Scientist: The target is a bacterial recombinase family protein: MADTKSSRVIGYACEDEEIALQVDALRNEGVSIIYMEKNDDLDLRPELDRCLASLTDGDTLIVYGIDRIAKSVRDFITVAVMASGLGASIRSLTQPVDTSGPAGALLVKVLKEVVALEERTLNGPLTERAVS

The starting antibody Fv, numbered sequentially along each chain, is: VH: EVQLQQSGPELVQPGASVKISCKTSGYTFTRHFMHWVKQSHGKSLEWIGGIKPKNGKTSYKQSFKDKATLTVDKSSSTAYMELNSLTSEDSAVYYCATSKFEYWGQGTLVTVSA VL: DILLTQSPAILSVSPGERVSFSCRASQSILFNLHWFQQRINGSPRLLIEYARVSVSGIPSRFSGSGSGTDFTLTINSVESEDIADYYCQQRYDLPLTFGSGTKLEIK

A model of the two together, with the target as the first chain:
Amino acid sequence: MADTKSSRVIGYACEDEEIALQVDALRNEGVSIIYMEKNDDLDLRPELDRCLASLTDGDTLIVYGIDRIAKSVRDFITVAVMASGLGASIRSLTQPVDTSGPAGALLVKVLKEVVALEERTLNGPLTERAVS
Amino acid sequence: EVQLQQSGPELVQPGASVKISCKTSGYTFTRHFMHWVKQSHGKSLEWIGGIKPKNGKTSYKQSFKDKATLTVDKSSSTAYMELNSLTSEDSAVYYCATSKFEYWGQGTLVTVSA
Amino acid sequence: DILLTQSPAILSVSPGERVSFSCRASQSILFNLHWFQQRINGSPRLLIEYARVSVSGIPSRFSGSGSGTDFTLTINSVESEDIADYYCQQRYDLPLTFGSGTKLEIK
């Protein structure tokens, strides 16, 4: 808690039809930098790679919406766990999603359990019973 | 549940072509890139290329550019890979896989007889 | 092309031992390194994404670490079901590439 490290607010945005809205919203939050992802044919995300590699303890990664950093709940969990492991958190401007603090840690844990439940009941055990 | 079901094994003569199918279910086919991977006996996995089902745009490893052709049929949620001018070096197991490689087909054995 | 070099080619250990698999990239790929398990006659199975994030349903004995060029997959206490080939993969740049694999054998 008595951490004196500089804490940054970092933006991540996708180049899409709403890029101006994303950038304006991120600037209003006082971001120190915006990593701007260009659309890639193989869903490669080189700017996300650079963004994650830059994160240090206390950083907050802000996105306009969850759909600008993830294509699925599992994808979001992966990014959130990566950020958390580096001491950072993710916050969305258009949804009530914030992975910081005890509430944020609980959110990620619940999402993990929901995904695991879906995979057991819909993809594994349920599939086995449905086939029989 | 996500399933990628590939067509069965192929025994073919040199110089022939083969077309392998990868029928998908349990996810939105057009939202995710489809990859194809080759595994020769005693060798590692080798990425062949991928295709974006929404618009059919492809990307190939250079060594497969003249060997493989990737296509999709959006109406049946099926991806295809055609291998042309087959030689014994093309004998391998071929896999389809989803964009983050979280789901794989069961593999299709292609054997090119002498 | 980004070359992934795995070592050793074969690991032979007793049940319950800790094992580590090495993967080295020919250039920095940041965290964009992923680990797969392939059992005999099976398809590859994704274990670890982005060097350190375990996929849902993967036993907790599997963990990953590293960044940049040097990466490690660790099995804390090997079980007989872990007999398989293990591959690393990068998705940092095209063409996508895999390592040559490490075969895990149980004594």

All structures and binding outcomes here are computed rather than measured.

The first candidate changes the light chain: L:glutamate 49 to glutamine and L:arginine 52 to aspartate. Framework residue L:Glu49 hydrogen-bonds to the target's Thr78, and L:Arg52 in CDR-L2 rests against its Met82. What happens?

Colleague: It scores far below the starting design, with no reliable binding pose. Either change could be responsible, so we keep the start as the working design.

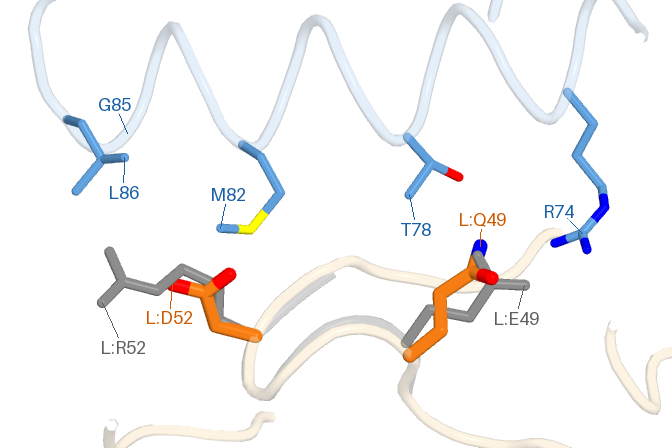
L:Glu49 to Gln and L:Arg52 to Asp, laid onto the earlier pose near Thr78 and Met82, with old side chains gray, new ones orange and target residues blue. Only one of the repeated predictions is pictured each time, with dashes for its possible hydrogen bonds; the discussion ignores those that don't recur across predictions.

Scientist: In CDR-L3, L:Tyr92 lies against the target's Asp49. What about L:tyrosine 92 to lysine?

Colleague: Predicted binding is about the same, so tyrosine stays. Lysine only grazes Asp49, and L:Leu30 loses touch with the target's Arg50. A positive charge near the aspartate may offset the lost packing.

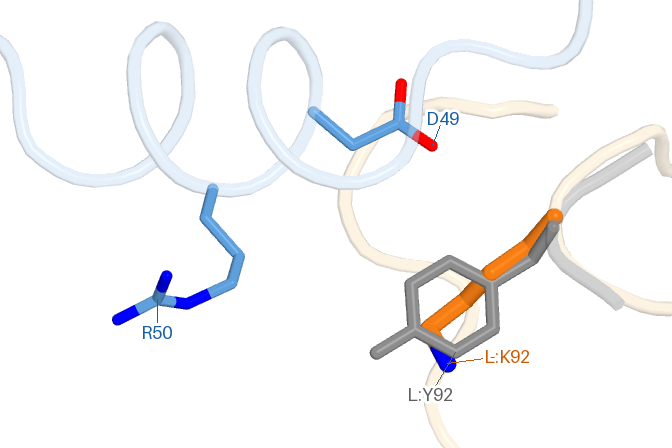
L:Tyr92 to Lys, with target Asp49 and Arg50.

Scientist: L:Asn32 in CDR-L1 hydrogen-bonds to Asp49, while L:Val53 in CDR-L2 nestles against the target's Thr78, Val81 and Met82. Suppose we take L:asparagine 32 to leucine and L:valine 53 to leucine?

Colleague: The modelled interface deteriorates sharply, and no convincing pose emerges. Leucine cannot replace asparagine's hydrogen bond, and it may crowd the valine's site, but the effects can't be separated.

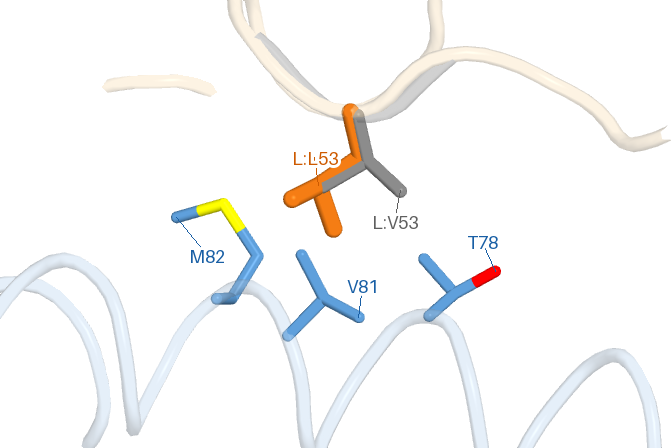
L:Val53 to Leu, laid onto the earlier pose beside target Thr78, Val81 and Met82.

Scientist: On the heavy chain, H:Phe33 in CDR-H1 touches the target's Asp41 and Leu42, and H:Glu102 in CDR-H3 forms a salt bridge with its Arg74. How do H:phenylalanine 33 to tyrosine and H:glutamate 102 to glycine fare?

Colleague: They score roughly level with the working design and aren't kept. Tyrosine hydrogen-bonds to the backbone of Asp40 and contacts Leu42 and Asp43. Glycine gives up the salt bridge, while H:Tyr27 and H:His32 reach the target's Val131 and H:His35 meets Leu42. Gains and losses may cancel.

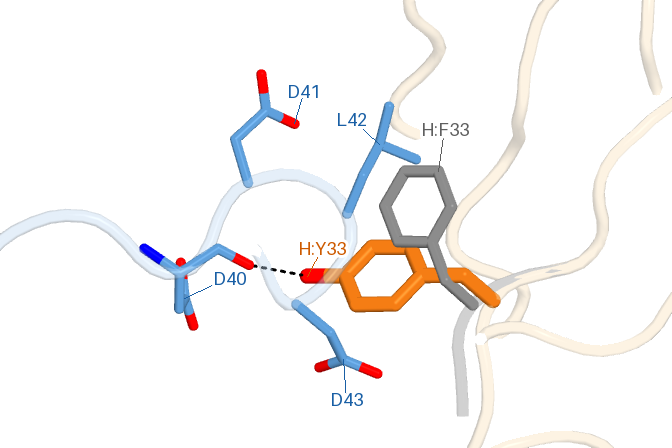
H:Phe33 to Tyr, with the target loop from Asp40 to Asp43.

Scientist: And H:serine 99 to glycine with L:arginine 52 to lysine? The CDR-H3 serine just brushes Asp43, and the arginine lies on Met82.

Colleague: That pair underperforms in silico. Glycine still skims Asp43, but lysine holds no consistent contact. Positive charge alone may not replace arginine's broad, flat tip, though glycine could also loosen its loop.

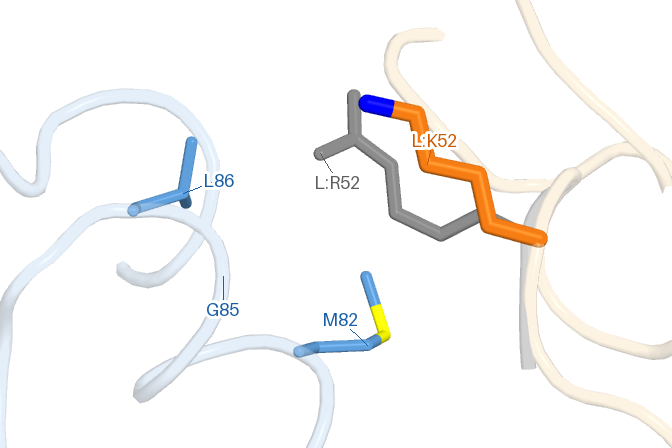
L:Arg52 to Lys, with target Met82, Gly85 and Leu86.

Scientist: What about L:arginine 52 to serine, changing only that partner of Met82?

Colleague: It is predicted to weaken binding. Serine finds no lasting partner, and neighbouring L:Val53 also loses Met82. Arginine probably helps the loop cover that methionine.

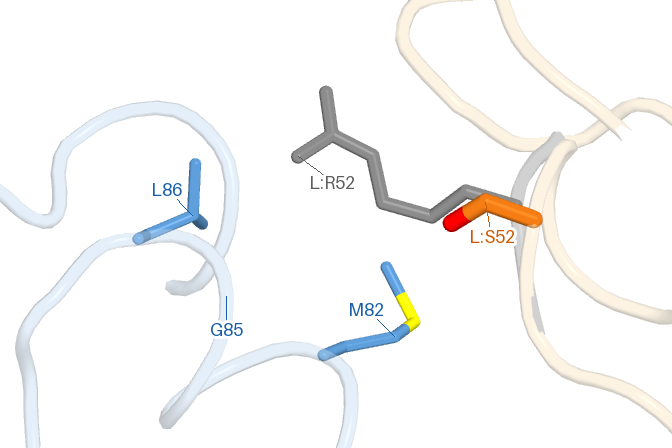
L:Arg52 to Ser, with target Met82, Gly85 and Leu86.

Scientist: H:Lys57 in CDR-H2 makes only glancing contact with Asp41. What does H:lysine 57 to glutamate do?

Colleague: It is expected to reduce affinity. Glutamate has no stable contact, although H:Phe33 picks up Asp43. The target loop carries Asp40, Asp41 and Asp43, so it likely repels an added negative charge. Even a marginal residue can matter electrostatically.

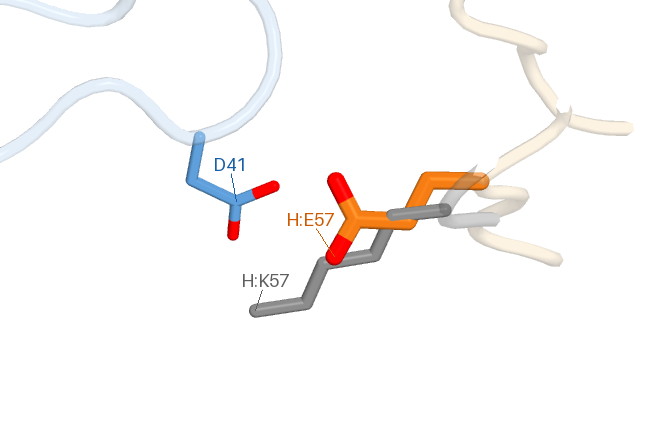
H:Lys57 to Glu, with target Asp41.

Scientist: L:Leu30 in CDR-L1 spans the target's Asp49, Arg50 and Ala53. What if we combine L:leucine 30 to aspartate with L:arginine 52 to glutamine, beside Met82?

Colleague: The candidate scores below the working design. The pose shifts and H:His35 meets Leu42. Glutamine preserves the Met82 contact, but aspartate retains only Ala53. Lost packing and a negative charge near Asp49 are plausible causes, though the glutamine may contribute.

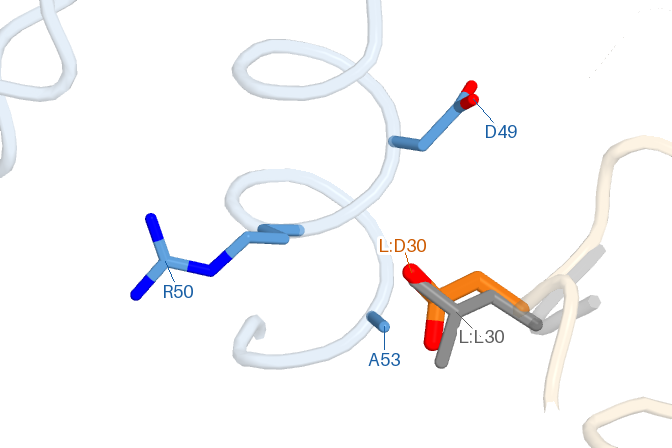
L:Leu30 to Asp, with target Asp49, Arg50 and Ala53.

Scientist: Next door, L:Phe31 sits against the target's Ala53, Met82 and Leu86. How about L:phenylalanine 31 to histidine?

Colleague: It underperforms in silico by a wide margin. Histidine keeps only Met82, and a new contact between H:His35 and Leu42 doesn't compensate. The smaller, more polar ring seems poorly suited to this hydrophobic patch between helices.

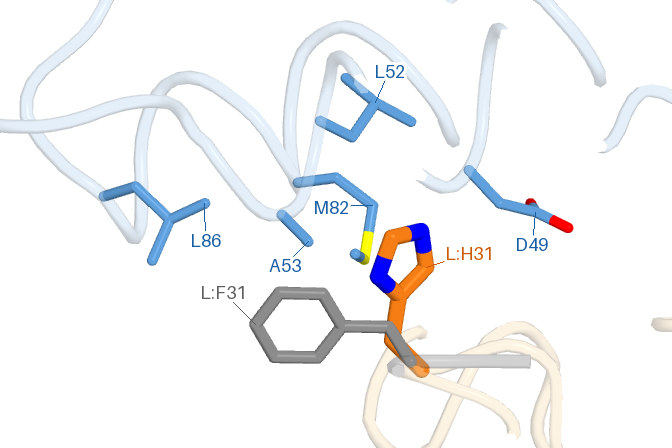
L:Phe31 to His, with target residues including Ala53, Met82 and Leu86.

Scientist: And L:phenylalanine 31 to tyrosine, at that same patch?

Colleague: The modelled interface improves, and this becomes the working design. Tyrosine keeps Ala53, Met82 and Leu86. Elsewhere, H:Tyr103 gains a hydrogen bond to the target's Glu119, and L:Tyr50 reaches its Leu52. The six-membered ring probably preserves the fit while the interface settles around it. The contacts show no direct role for the hydroxyl.

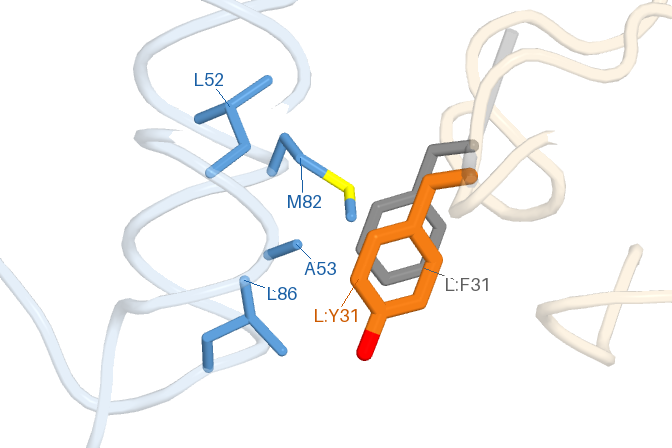
L:Phe31 to Tyr, with target Leu52, Ala53, Met82 and Leu86.

Scientist: In that design, H:His32 in CDR-H1 leans on the target's Lys71, and L:Asn32 still bonds to Asp49. What follows from H:histidine 32 to tyrosine with L:asparagine 32 to leucine?

Colleague: Predicted binding weakens greatly, leaving no dependable pose. Both candidates carrying L:Leu32 behave this way, which suggests Asp49 needs its polar partner. Neither tests that change alone, however.

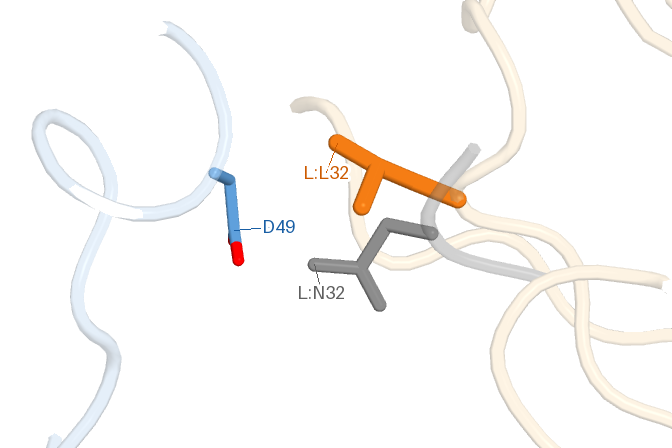
L:Asn32 to Leu, with target Asp49.

Scientist: L:Glu49 bonds to Thr78, and L:Tyr50 in CDR-L2 touches Leu52 and Thr78. What about L:glutamate 49 to phenylalanine plus L:tyrosine 50 to histidine?

Colleague: They score far below the working design, and the placement becomes uncertain. Phenylalanine cannot make the hydrogen bond, and histidine offers less nonpolar surface. Either could matter.

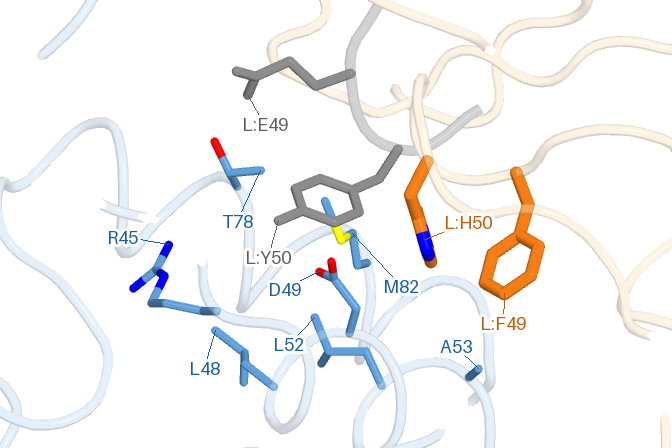
L:Tyr50 to His and L:Glu49 to Phe, with target residues including Leu52, Thr78 and Met82.

Scientist: Returning to the ring against Asp49, what does L:tyrosine 92 to aspartate do?

Colleague: It is expected to reduce affinity severely, and no trustworthy pose remains. Since lysine is tolerated here in the starting design, repulsion from Asp49 is a likelier explanation than loss of the ring alone.

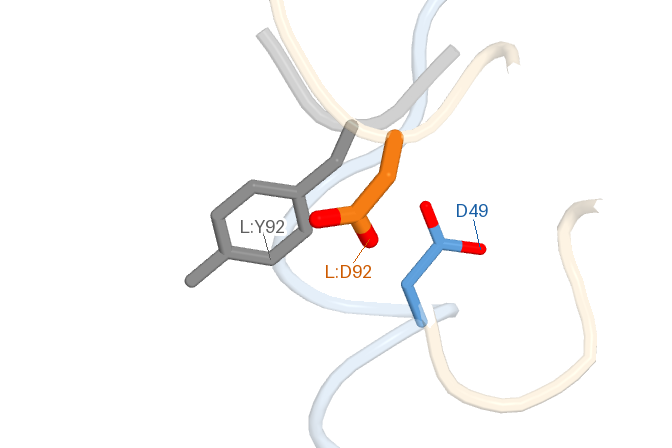
L:Tyr92 to Asp, with target Asp49.

Scientist: H:Ser99 now hydrogen-bonds to Asp43, and L:Asp93 in CDR-L3 hardly reaches the target's Leu44. How about H:serine 99 to asparagine and L:aspartate 93 to glutamine?

Colleague: The prediction is essentially unchanged, so neither is adopted. Asparagine keeps the hydrogen bond and glutamine stays peripheral, so each seems to fill its predecessor's role.

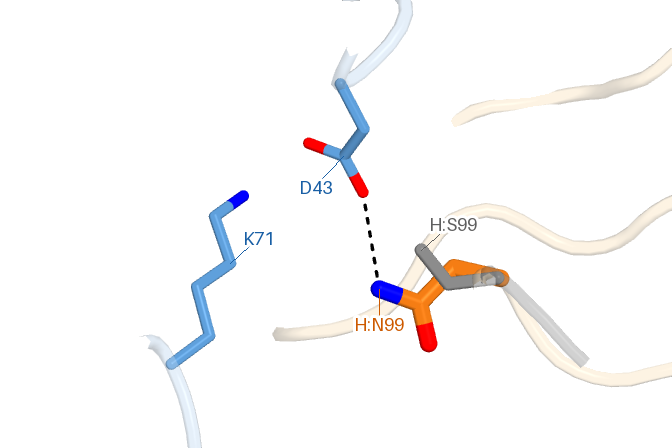
H:Ser99 to Asn, with target Asp43 and Lys71.

Scientist: H:Phe33 now contacts Asp41, Leu42 and Asp43, while L:Leu94 in CDR-L3 rests on Leu42 and Leu44. What of H:phenylalanine 33 to tryptophan with L:leucine 94 to alanine?

Colleague: The pair outperforms the working design in silico, and both changes are kept. Tryptophan retains those contacts, hydrogen-bonds to the backbone of Asp40, and bonds to Asp43 through its own backbone. Alanine only brushes the two leucines, while H:His35 and framework H:Trp47 close on Leu42. H:Lys52 loses its salt bridge to Asp41, and H:Lys57 its packing there. The larger ring may grip the loop while alanine makes room, but neither change can be credited alone.

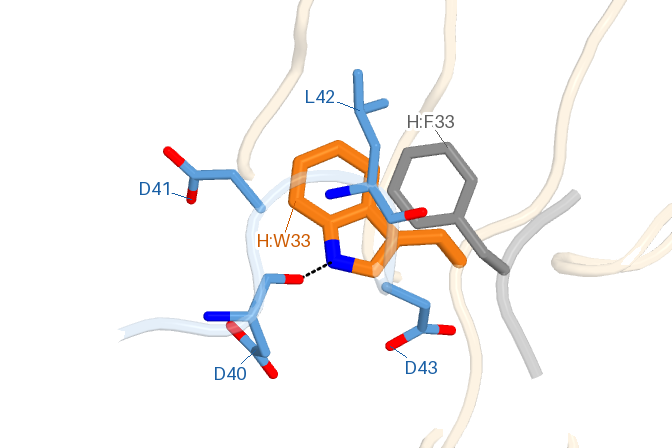
H:Phe33 to Trp, with the target loop from Asp40 to Asp43.

Scientist: Which design is best overall?

Colleague: That one, combining L:Tyr31, H:Trp33 and L:Ala94. It scores far above the start, with a confidently predicted interface. Its sequence is: VH: EVQLQQSGPELVQPGASVKISCKTSGYTFTRHWMHWVKQSHGKSLEWIGGIKPKNGKTSYKQSFKDKATLTVDKSSSTAYMELNSLTSEDSAVYYCATSKFEYWGQGTLVTVSA VL: DILLTQSPAILSVSPGERVSFSCRASQSILYNLHWFQQRINGSPRLLIEYARVSVSGIPSRFSGSGSGTDFTLTINSVESEDIADYYCQQRYDAPLTFGSGTKLEIK

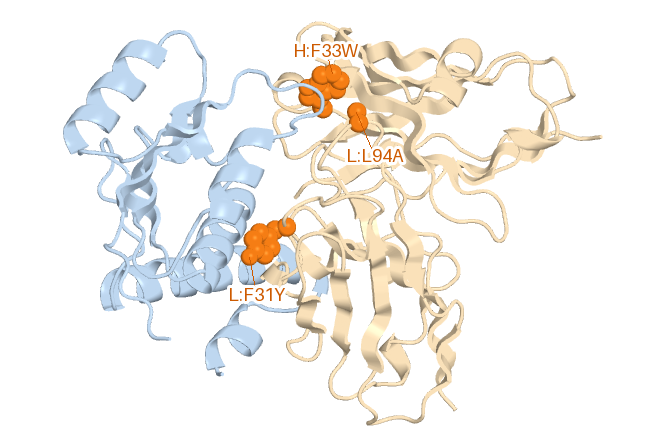
The whole final complex, with the target pale blue, the binder pale orange and side chains that differ from the start as orange spheres.

Scientist: So what does this target want from a binder?

Colleague: On the helices, the predictions favor nonpolar cover. That means a six-membered aromatic ring at L:31, best as tyrosine, over Ala53, Met82 and Leu86, with L:Arg52 against Met82. They also support keeping L:Leu30, L:Tyr50 and L:Val53 for packing, and the hydrogen bonds from L:Asn32 to Asp49 and L:Glu49 to Thr78, though that evidence comes from paired changes.

At the acidic loop, they favor H:Trp33 together with the small L:Ala94, a hydrogen-bonding side chain at H:99, and positive charge nearby. In the final model, H:Lys52 forms a salt bridge with Asp40, and H:Lys57 with Asp41.

They disfavor histidine at L:31, shortening L:Arg52, and acidic side chains facing the target's aspartates, particularly at H:57 and L:92.